How does an antibody grip a surface crowded with charged and polar side chains, all of which are comfortable in water? This site on a VRR-NUC domain-containing protein combines helices, strands, a few nonpolar groups and an acidic tail. A binder has to repay the cost of displacing water with well-placed hydrogen bonds, charge pairs and close packing.

Target sequence: MVGPQMRGCDMTRRETYIEAKVCHYAHNKGWRQRKMQFIGRRGCPDRWFMRANGELIIIEFKDPNGKLSPHQRREVNWLKDHGFNAHVVDSIEQGRAIFDEWDAEPEE

Starting antibody Fv: VH: QVQLVQSGAEVKKPGASVKVSCKASGYTFLNSYINWVRQAPGQGLEWMGEITIETGGAYYDEKFQGRVTMTRDTSISTAYMELSRLRSDDTAVYYCARVNQGSPKVIDYWGQGTTVTVSS VL: DIQMTQSPSFLSASVGDRVTITCRASQSIFSFLAWYQQKPEKAPKRLIYKASNLASGVPSRFSGSGSGTEFTLTISSLQPEDFATYYCQQYNNLPRTFGQGTKLEIK

Modelled complex:
Amino acid sequence: MVGPQMRGCDMTRRETYIEAKVCHYAHNKGWRQRKMQFIGRRGCPDRWFMRANGELIIIEFKDPNGKLSPHQRREVNWLKDHGFNAHVVDSIEQGRAIFDEWDAEPEE
Amino acid sequence: QVQLVQSGAEVKKPGASVKVSCKASGYTFLNSYINWVRQAPGQGLEWMGEITIETGGAYYDEKFQGRVTMTRDTSISTAYMELSRLRSDDTAVYYCARVNQGSPKVIDYWGQGTTVTVSS
Amino acid sequence: DIQMTQSPSFLSASVGDRVTITCRASQSIFSFLAWYQQKPEKAPKRLIYKASNLASGVPSRFSGSGSGTEFTLTISSLQPEDFATYYCQQYNNLPRTFGQGTKLEIK
Repeated sequence: MVGPQMRGCDMTRRETYIEAKVCHYAHNKGWRQRKMQFIGRRGCPDRWFMRANGELIIIEFKDPNGKLSPHQRREVNWLKDHGFNAHVVDSIEQGRAIFDEWDAEPEE
Repeated sequence: QVQLVQSGAEVKKPGASVKVSCKASGYTFLNSYINWVRQAPGQGLEWMGEITIETGGAYYDEKFQGRVTMTRDTSISTAYMELSRLRSDDTAVYYCARVNQGSPKVIDYWGQGTTVTVSS
Repeated sequence: DIQMTQSPSFLSASVGDRVTITCRASQSIFSFLAWYQQKPEKAPKRLIYKASNLASGVPSRFSGSGSGTEFTLTISSLQPEDFATYYCQQYNNLPRTFGQGTKLEIK
């Protein structure tokens, strides 16, 4: 009997679960999302969220204990330093906040 | 409240360097970019560059490439802009301005400005 | 680099007038355009972001429109406090670039 394979709590791929929940949330806010494959490049963030008028958010999902590989860190940092909306997301709450902040005005 | 407080006015001779500081408060400094924008007397706004506070990486307008360095100290929530080999046409008010790390990536708050005068 | 061209460079108007300032980008910036107001010896203040979104605390007489390469800022009924210099800025590409400014003066 494999004891710890419980629904939701014992899933072996928490990263996949976080990604699914955030993608669903973004979809409900009008975002089209795609998983991207970058031929000849390692470490590129690979979930793109696109909306009308050229809006683009780029997310690398990790489980809470995951770390970026050296290639992933370099790619994310390059995107951030060059004006792209790139993020590393390791929780559902963090992921939802990105989309909430997109349309929000900072409180004065 | 979001505030950006800049260091005081500077008078410099040609060939010198100036380092302007910008202390942030009222928000999570790490979750932002700082832009530097200058304005010569009677002139428009001129974008100089942007630093990513999280990474320390910077992007400079080519006009300033090789003369400008943008840095930060996250322990005191302070950004810096250093301009070297000053010349008289670098006389301007220098602003720091916040860009929210979220989107849109637009400037939303400005510092009070720092006057730098370069004269022989 | 994306060039931003404002017109007019100077505008003279009376309180109560409807004022329109235009801004052209040298290539598409989608809707990533902001408008700033600057009064003498003050830092700029954001009015509009994402071409048409009014910033918090900005009076509803200000509005923005446009996408792609052509954008407008409209003040529907000019007030005494609106005499200032106005700048557009694109933030689609690095380097970010400003228009040259439009000085709005009382007639």

All structures and outcomes here are computed rather than measured, so read every effect on binding as a prediction. Numbering is sequential along each chain, with no antibody scheme. Binder residues are labelled heavy or light, and all others belong to the target.

At the start, CDR-H2 meets the target helix around Lys80 and Asp81, CDR-H3 lies by Asn85 and Trp102, and the light chain touches Asn53 to Glu55 and the tail. Each variant is built on the best design so far, called the reference, and compared with it. Changes carry forward only when the variant becomes the reference.

Problem: Are heavy G102F, heavy S103R and light A55N together likely to harm binding?

Solution: No, a large benefit is predicted, and this variant becomes the reference. Heavy Gly102 only grazes Glu101, whereas phenylalanine packs against both it and His87. Heavy Arg103 gives up serine's contacts with Asn85 and Trp102 for a salt bridge to Glu101, hydrogen bonds to the Glu101 and Glu105 backbones, and additional packing. Light Asn55 makes little contact, and light Arg46 and light Tyr49 lose their bonds to Glu105. A ring filling empty space and a positive charge beside acidic residues plausibly outweigh those losses, though no change is tested alone.

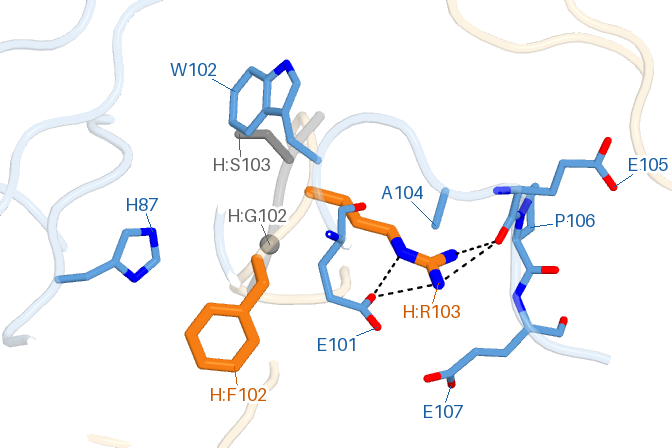
Heavy S103R and G102F near target His87, Glu101 and Glu105, with old side chains gray, new ones orange and target residues blue. Dashes in these pictures mark polar contacts in a single prediction; a bond that most other predictions lack is treated as absent in the text.

Problem: What happens to affinity when light F30N is introduced?

Solution: Predicted affinity holds steady, and the reference stays. Light Phe30 rests against Asn53 and Gly54, while asparagine keeps only the Asn53 contact. The ring's extra coverage seems to add little at this polar loop.

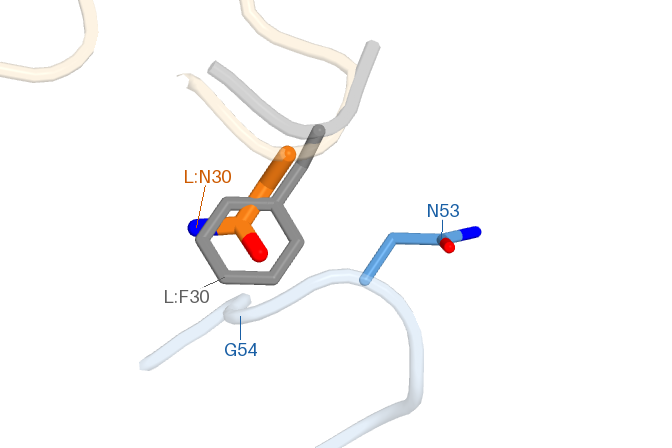
Light F30N beside target Asn53 and Gly54.

Problem: Is the effect of heavy Y27F with heavy G57E enhancing, neutral or detrimental?

Solution: Strongly detrimental, by prediction. In the reference, heavy Tyr27 has no stable target contact and heavy Gly57 just brushes Asp81. The variant cannot be placed reliably on the target, so its contacts are unknown. Glutamate might crowd or repel Asp81, but an indirect effect of heavy Y27F cannot be excluded.

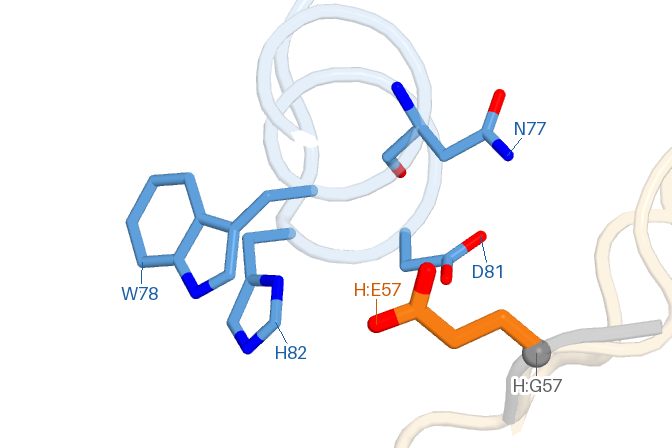
Heavy G57E laid onto the reference pose, near target Asn77, Trp78, Asp81 and His82.

Problem: Are light S31N and light F32M likely to harm binding?

Solution: No, they are predicted to help, and both enter the reference. Light Asn31 packs against Asn53, where serine had no lasting contact. Light Met32 only skims Asn53 and Glu55, replacing phenylalanine's packing against Gly54 and Glu55. The pair may fit this loop better, although that exchange of contacts does not clearly explain the gain.

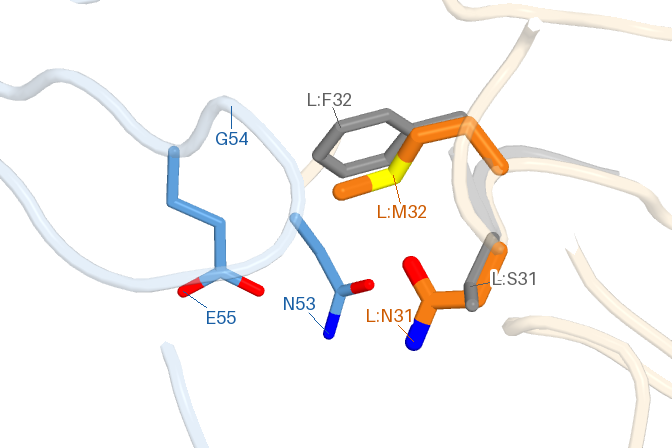
Light F32M and S31N beside target Asn53, Gly54 and Glu55.

Problem: What happens to affinity with heavy E54L?

Solution: Predicted affinity falls sharply. Heavy Glu54 lies against Lys80 and forms a salt bridge with it, which leucine cannot do. No dependable model of the variant complex emerges, so the lost bridge need not be the cause. A branched, nonpolar side chain may itself suit this polar spot poorly.

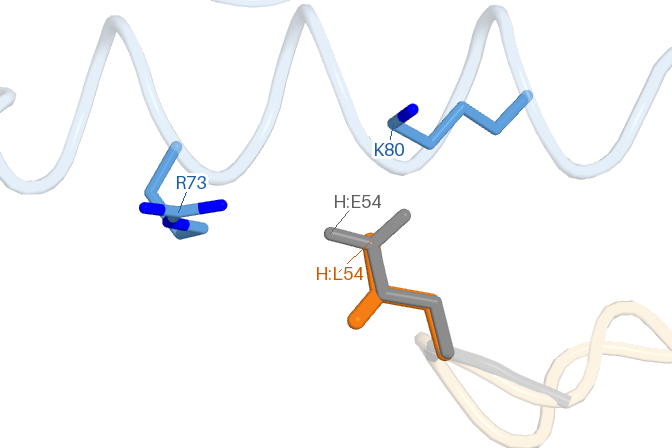
Heavy E54L laid onto the reference pose, near target Arg73 and Lys80.

Problem: How would you classify heavy E54D, R103G and P104T together: enhancing, neutral or detrimental?

Solution: Detrimental, with a large predicted loss. Heavy Asp54 keeps the Lys80 salt bridge, and heavy Thr104 touches Trp102 as proline does. Heavy Gly103, however, loses arginine's salt bridge to Glu101 and its hydrogen bond to the Glu105 backbone. That is the likeliest cause, though adding glycine and removing proline could also loosen the loop.

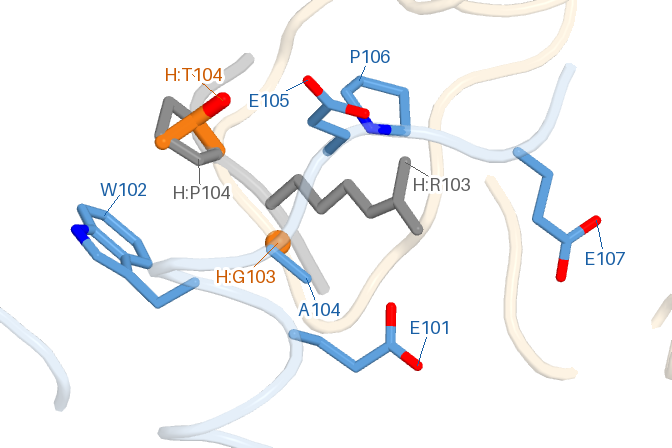
Heavy R103G and P104T near target Glu101, Trp102 and Glu105.

Problem: Is heavy P104I likely to harm binding?

Solution: No, it is predicted to be beneficial and joins the reference. Proline packs against Trp102 alone, while isoleucine reaches Pro106 too, its hydrocarbon side chain apparently suiting these two rings. Nearby, heavy Phe102 gains a backbone-to-backbone hydrogen bond with Trp102, heavy Arg103 a salt bridge with Glu107, and heavy Val106 contact with Pro106. Heavy Tyr109 loses its hydrogen bonds to the tail's backbone. One change thus seems to resettle much of the loop.

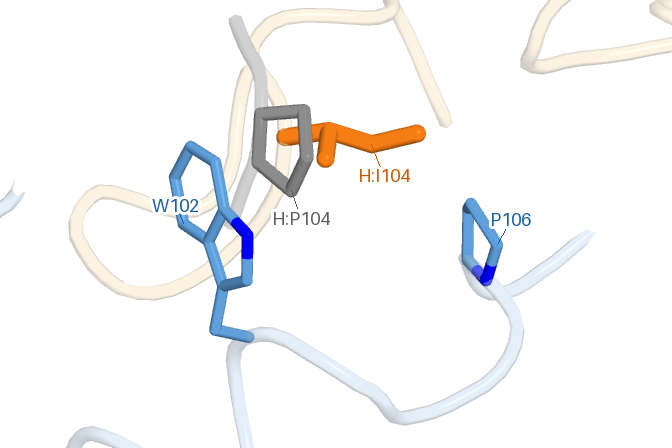
Heavy P104I beside target Trp102 and Pro106.

Problem: What happens to affinity when heavy F102L, heavy I104L and light M32F are combined?

Solution: Computed affinity drops steeply. Heavy Leu102 keeps Glu101 but loses phenylalanine's packing against His87 and Ile98 and the backbone bond to Trp102. Heavy Leu104 keeps Pro106 but loses Trp102. At light position 32, either residue now lies against Glu55. The three effects are not separated, but the lost contacts suggest that shape matters as well as nonpolar character.

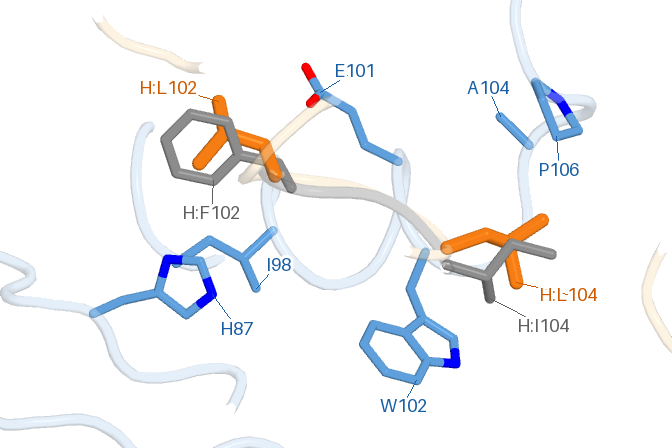
Heavy F102L and I104L near target His87, Ile98, Trp102 and Pro106.

Problem: Are heavy E54Y, heavy D108E and light S56K together enhancing, neutral or detrimental?

Solution: Neutral in the prediction, so the reference stays. Heavy Tyr54 loses the Lys80 salt bridge. Heavy Glu108 adds packing against Pro106 and a hydrogen bond to the Glu107 backbone, while remaining near that residue's like charge. Light Lys56 retains only the backbone one of serine's bonds to Glu105. Gains may offset losses, and the Lys80 bridge appears dispensable in this combination.

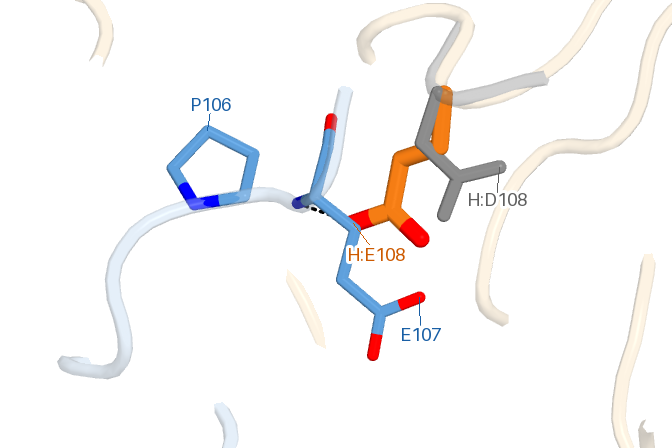
Heavy D108E beside target Pro106 and Glu107.

Problem: Are heavy Y109H and light S56N likely to harm binding?

Solution: Yes, weaker binding is predicted. Heavy Tyr109 hydrogen-bonds to Glu107 and lies along Glu107 and Glu108, whereas histidine makes only a bond to the Glu108 backbone. Light Asn56 preserves serine's bonds to Glu105. The smaller ring may support the tail less well, and the bonds from heavy Phe102 to Trp102 and light Arg46 to Pro106 also disappear.

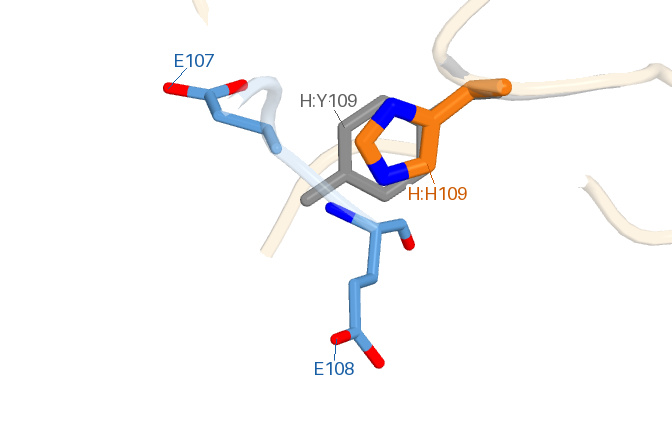
Heavy Y109H beside target Glu107 and Glu108.

Problem: What happens to affinity with heavy R103D and light R96G?

Solution: It is predicted to fall greatly, and the variant finds no convincing binding position. Heavy Arg103 pairs with Glu101 and Glu107, so aspartate would probably turn attraction into repulsion. Light Arg96 scarcely reaches Gly83, but removing its side chain could contribute indirectly.

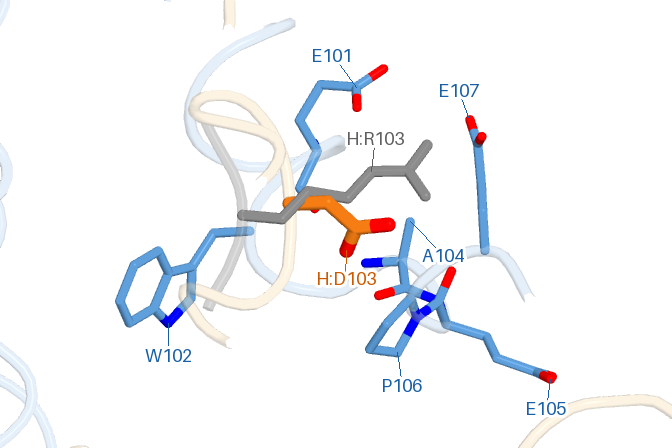
Heavy R103D laid onto the reference pose, near target Glu101, Glu105 and Glu107.

Problem: Is heavy G57R with light F30H enhancing, neutral or detrimental?

Solution: Detrimental to predicted affinity. Heavy Arg57 packs against Asp81, which glycine hardly reaches, and light His30 keeps phenylalanine's contacts with Asn53 and Gly54. These local contacts do not explain the decline, although heavy Phe102 loses its backbone bond to Trp102 elsewhere. A positive charge beside an acid is no guarantee of improvement.

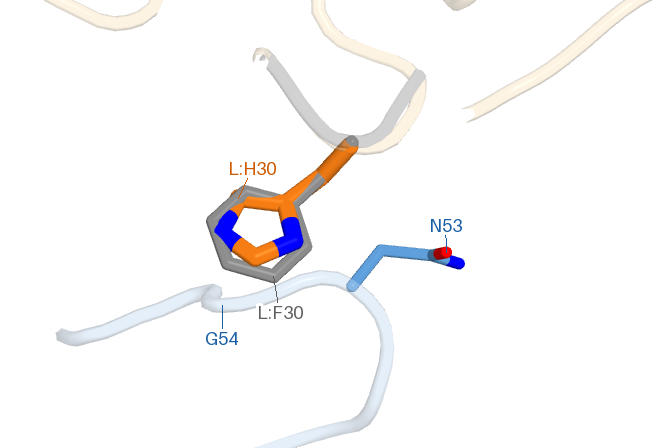
Light F30H beside target Asn53 and Gly54.

Problem: Is heavy T55Q likely to harm binding?

Solution: Yes, the predicted harm is large. Heavy Thr55 sits against Asn77 and hydrogen-bonds to Asp81. Glutamine can also donate hydrogen bonds, but its longer side chain may not fit so close to the helix. This remains an inference, because the variant yields no trustworthy bound structure.

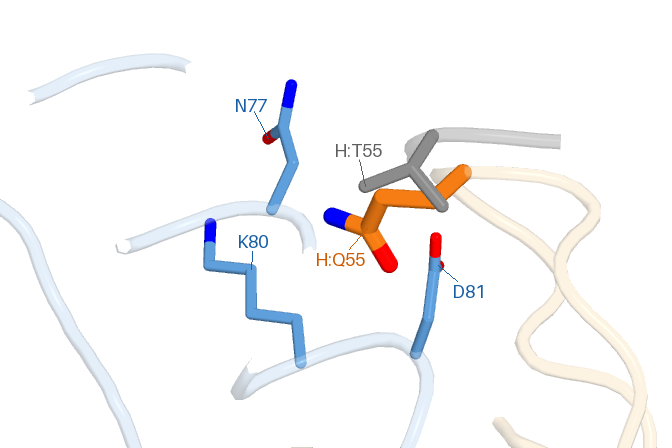
Heavy T55Q near target Asn77, Lys80 and Asp81.

Problem: What happens to affinity when heavy R103W and light N31Y are introduced?

Solution: Modelled affinity falls markedly. Heavy Trp103 packs along the tail and hydrogen-bonds to the target backbone, while light Tyr31 keeps the Asn53 contact and adds a bond to Glu55. Yet arginine's salt bridges to Glu101 and Glu107 vanish, as does the one from heavy Arg98 to Glu107, and heavy Phe102 loses its hold on Glu101 and Trp102. The new contacts seem a poor substitute for charge pairing, though the two changes are not tested apart.

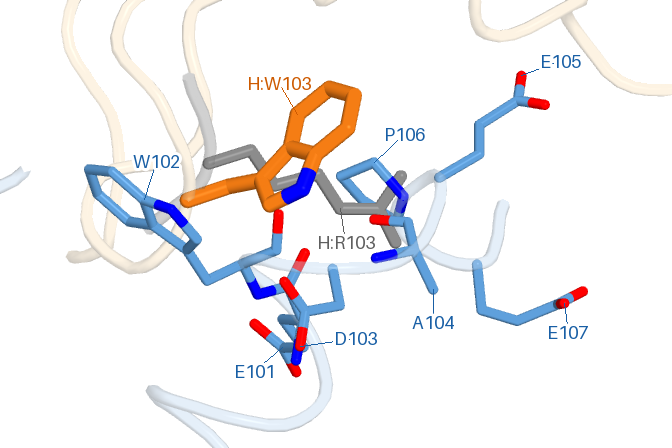
Heavy R103W beside the target stretch from Glu101 to Glu107.

Problem: How would you classify heavy Y33S, heavy E54D and light N55A together: enhancing, neutral or detrimental?

Solution: Detrimental, by a wide predicted margin. Heavy Ser33 loses tyrosine's hydrogen bond to the Lys80 backbone, and light Ala55 loses the bond that asparagine now makes to the Pro106 backbone. Heavy Asp54 still pairs with Lys80, but heavy Arg98 and heavy Arg103 both lose Glu107. The shorter side chains may leave helix and tail less well anchored, with no single change identifiable as the cause.

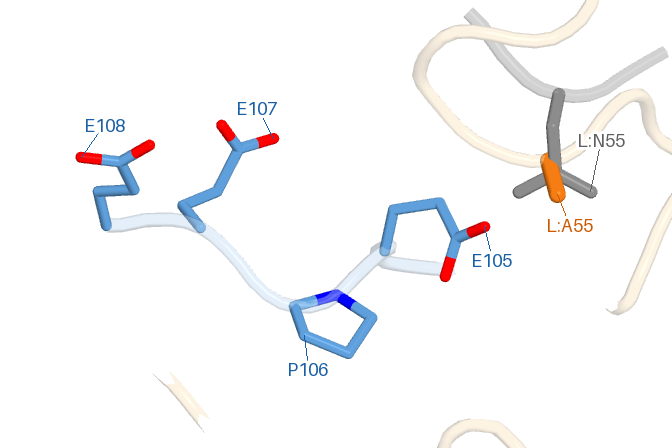
Light N55A near target Glu105, Pro106, Glu107 and Glu108.

The best design overall carries heavy G102F, S103R and P104I with light S31N, F32M and A55N. It is predicted to bind far better than the start, and its interface is modelled with confidence.

Final sequences: VH: QVQLVQSGAEVKKPGASVKVSCKASGYTFLNSYINWVRQAPGQGLEWMGEITIETGGAYYDEKFQGRVTMTRDTSISTAYMELSRLRSDDTAVYYCARVNQFRIKVIDYWGQGTTVTVSS VL: DIQMTQSPSFLSASVGDRVTITCRASQSIFNMLAWYQQKPEKAPKRLIYKASNLNSGVPSRFSGSGSGTEFTLTISSLQPEDFATYYCQQYNNLPRTFGQGTKLEIK

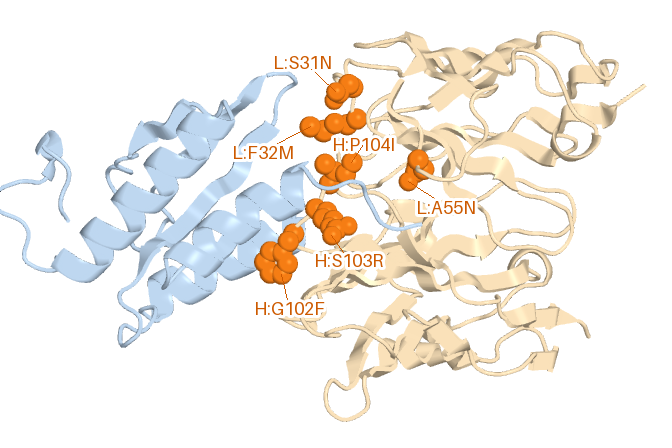
The whole final complex, with the target pale blue, the binder pale orange and side chains that differ from the start as orange spheres.

For this target, the predictions favor a CDR-H3 that combines positive charge with well-shaped packing. That means arginine at heavy 103 for Glu101 and Glu107, an aromatic ring at heavy 102 against His87 and Ile98, and isoleucine at heavy 104 across Trp102 and Pro106. Only the isoleucine's benefit is shown in isolation.

Around this core, they favor a compact hydroxyl side chain at heavy 55 for Asp81, tyrosines at heavy 33 and 109 to reach helix and tail, and asparagine at light 55 for the Pro106 backbone. Light Asn31 and light Met32 are favored as a pair, while light 30 can do without its ring.

The predictions argue against leucine at heavy 54 and glutamine at heavy 55. With less certainty, because the changes come in groups, they also discourage large charged residues at heavy 57, leucine at heavy 102 or 104, and any loss of positive charge at heavy 103.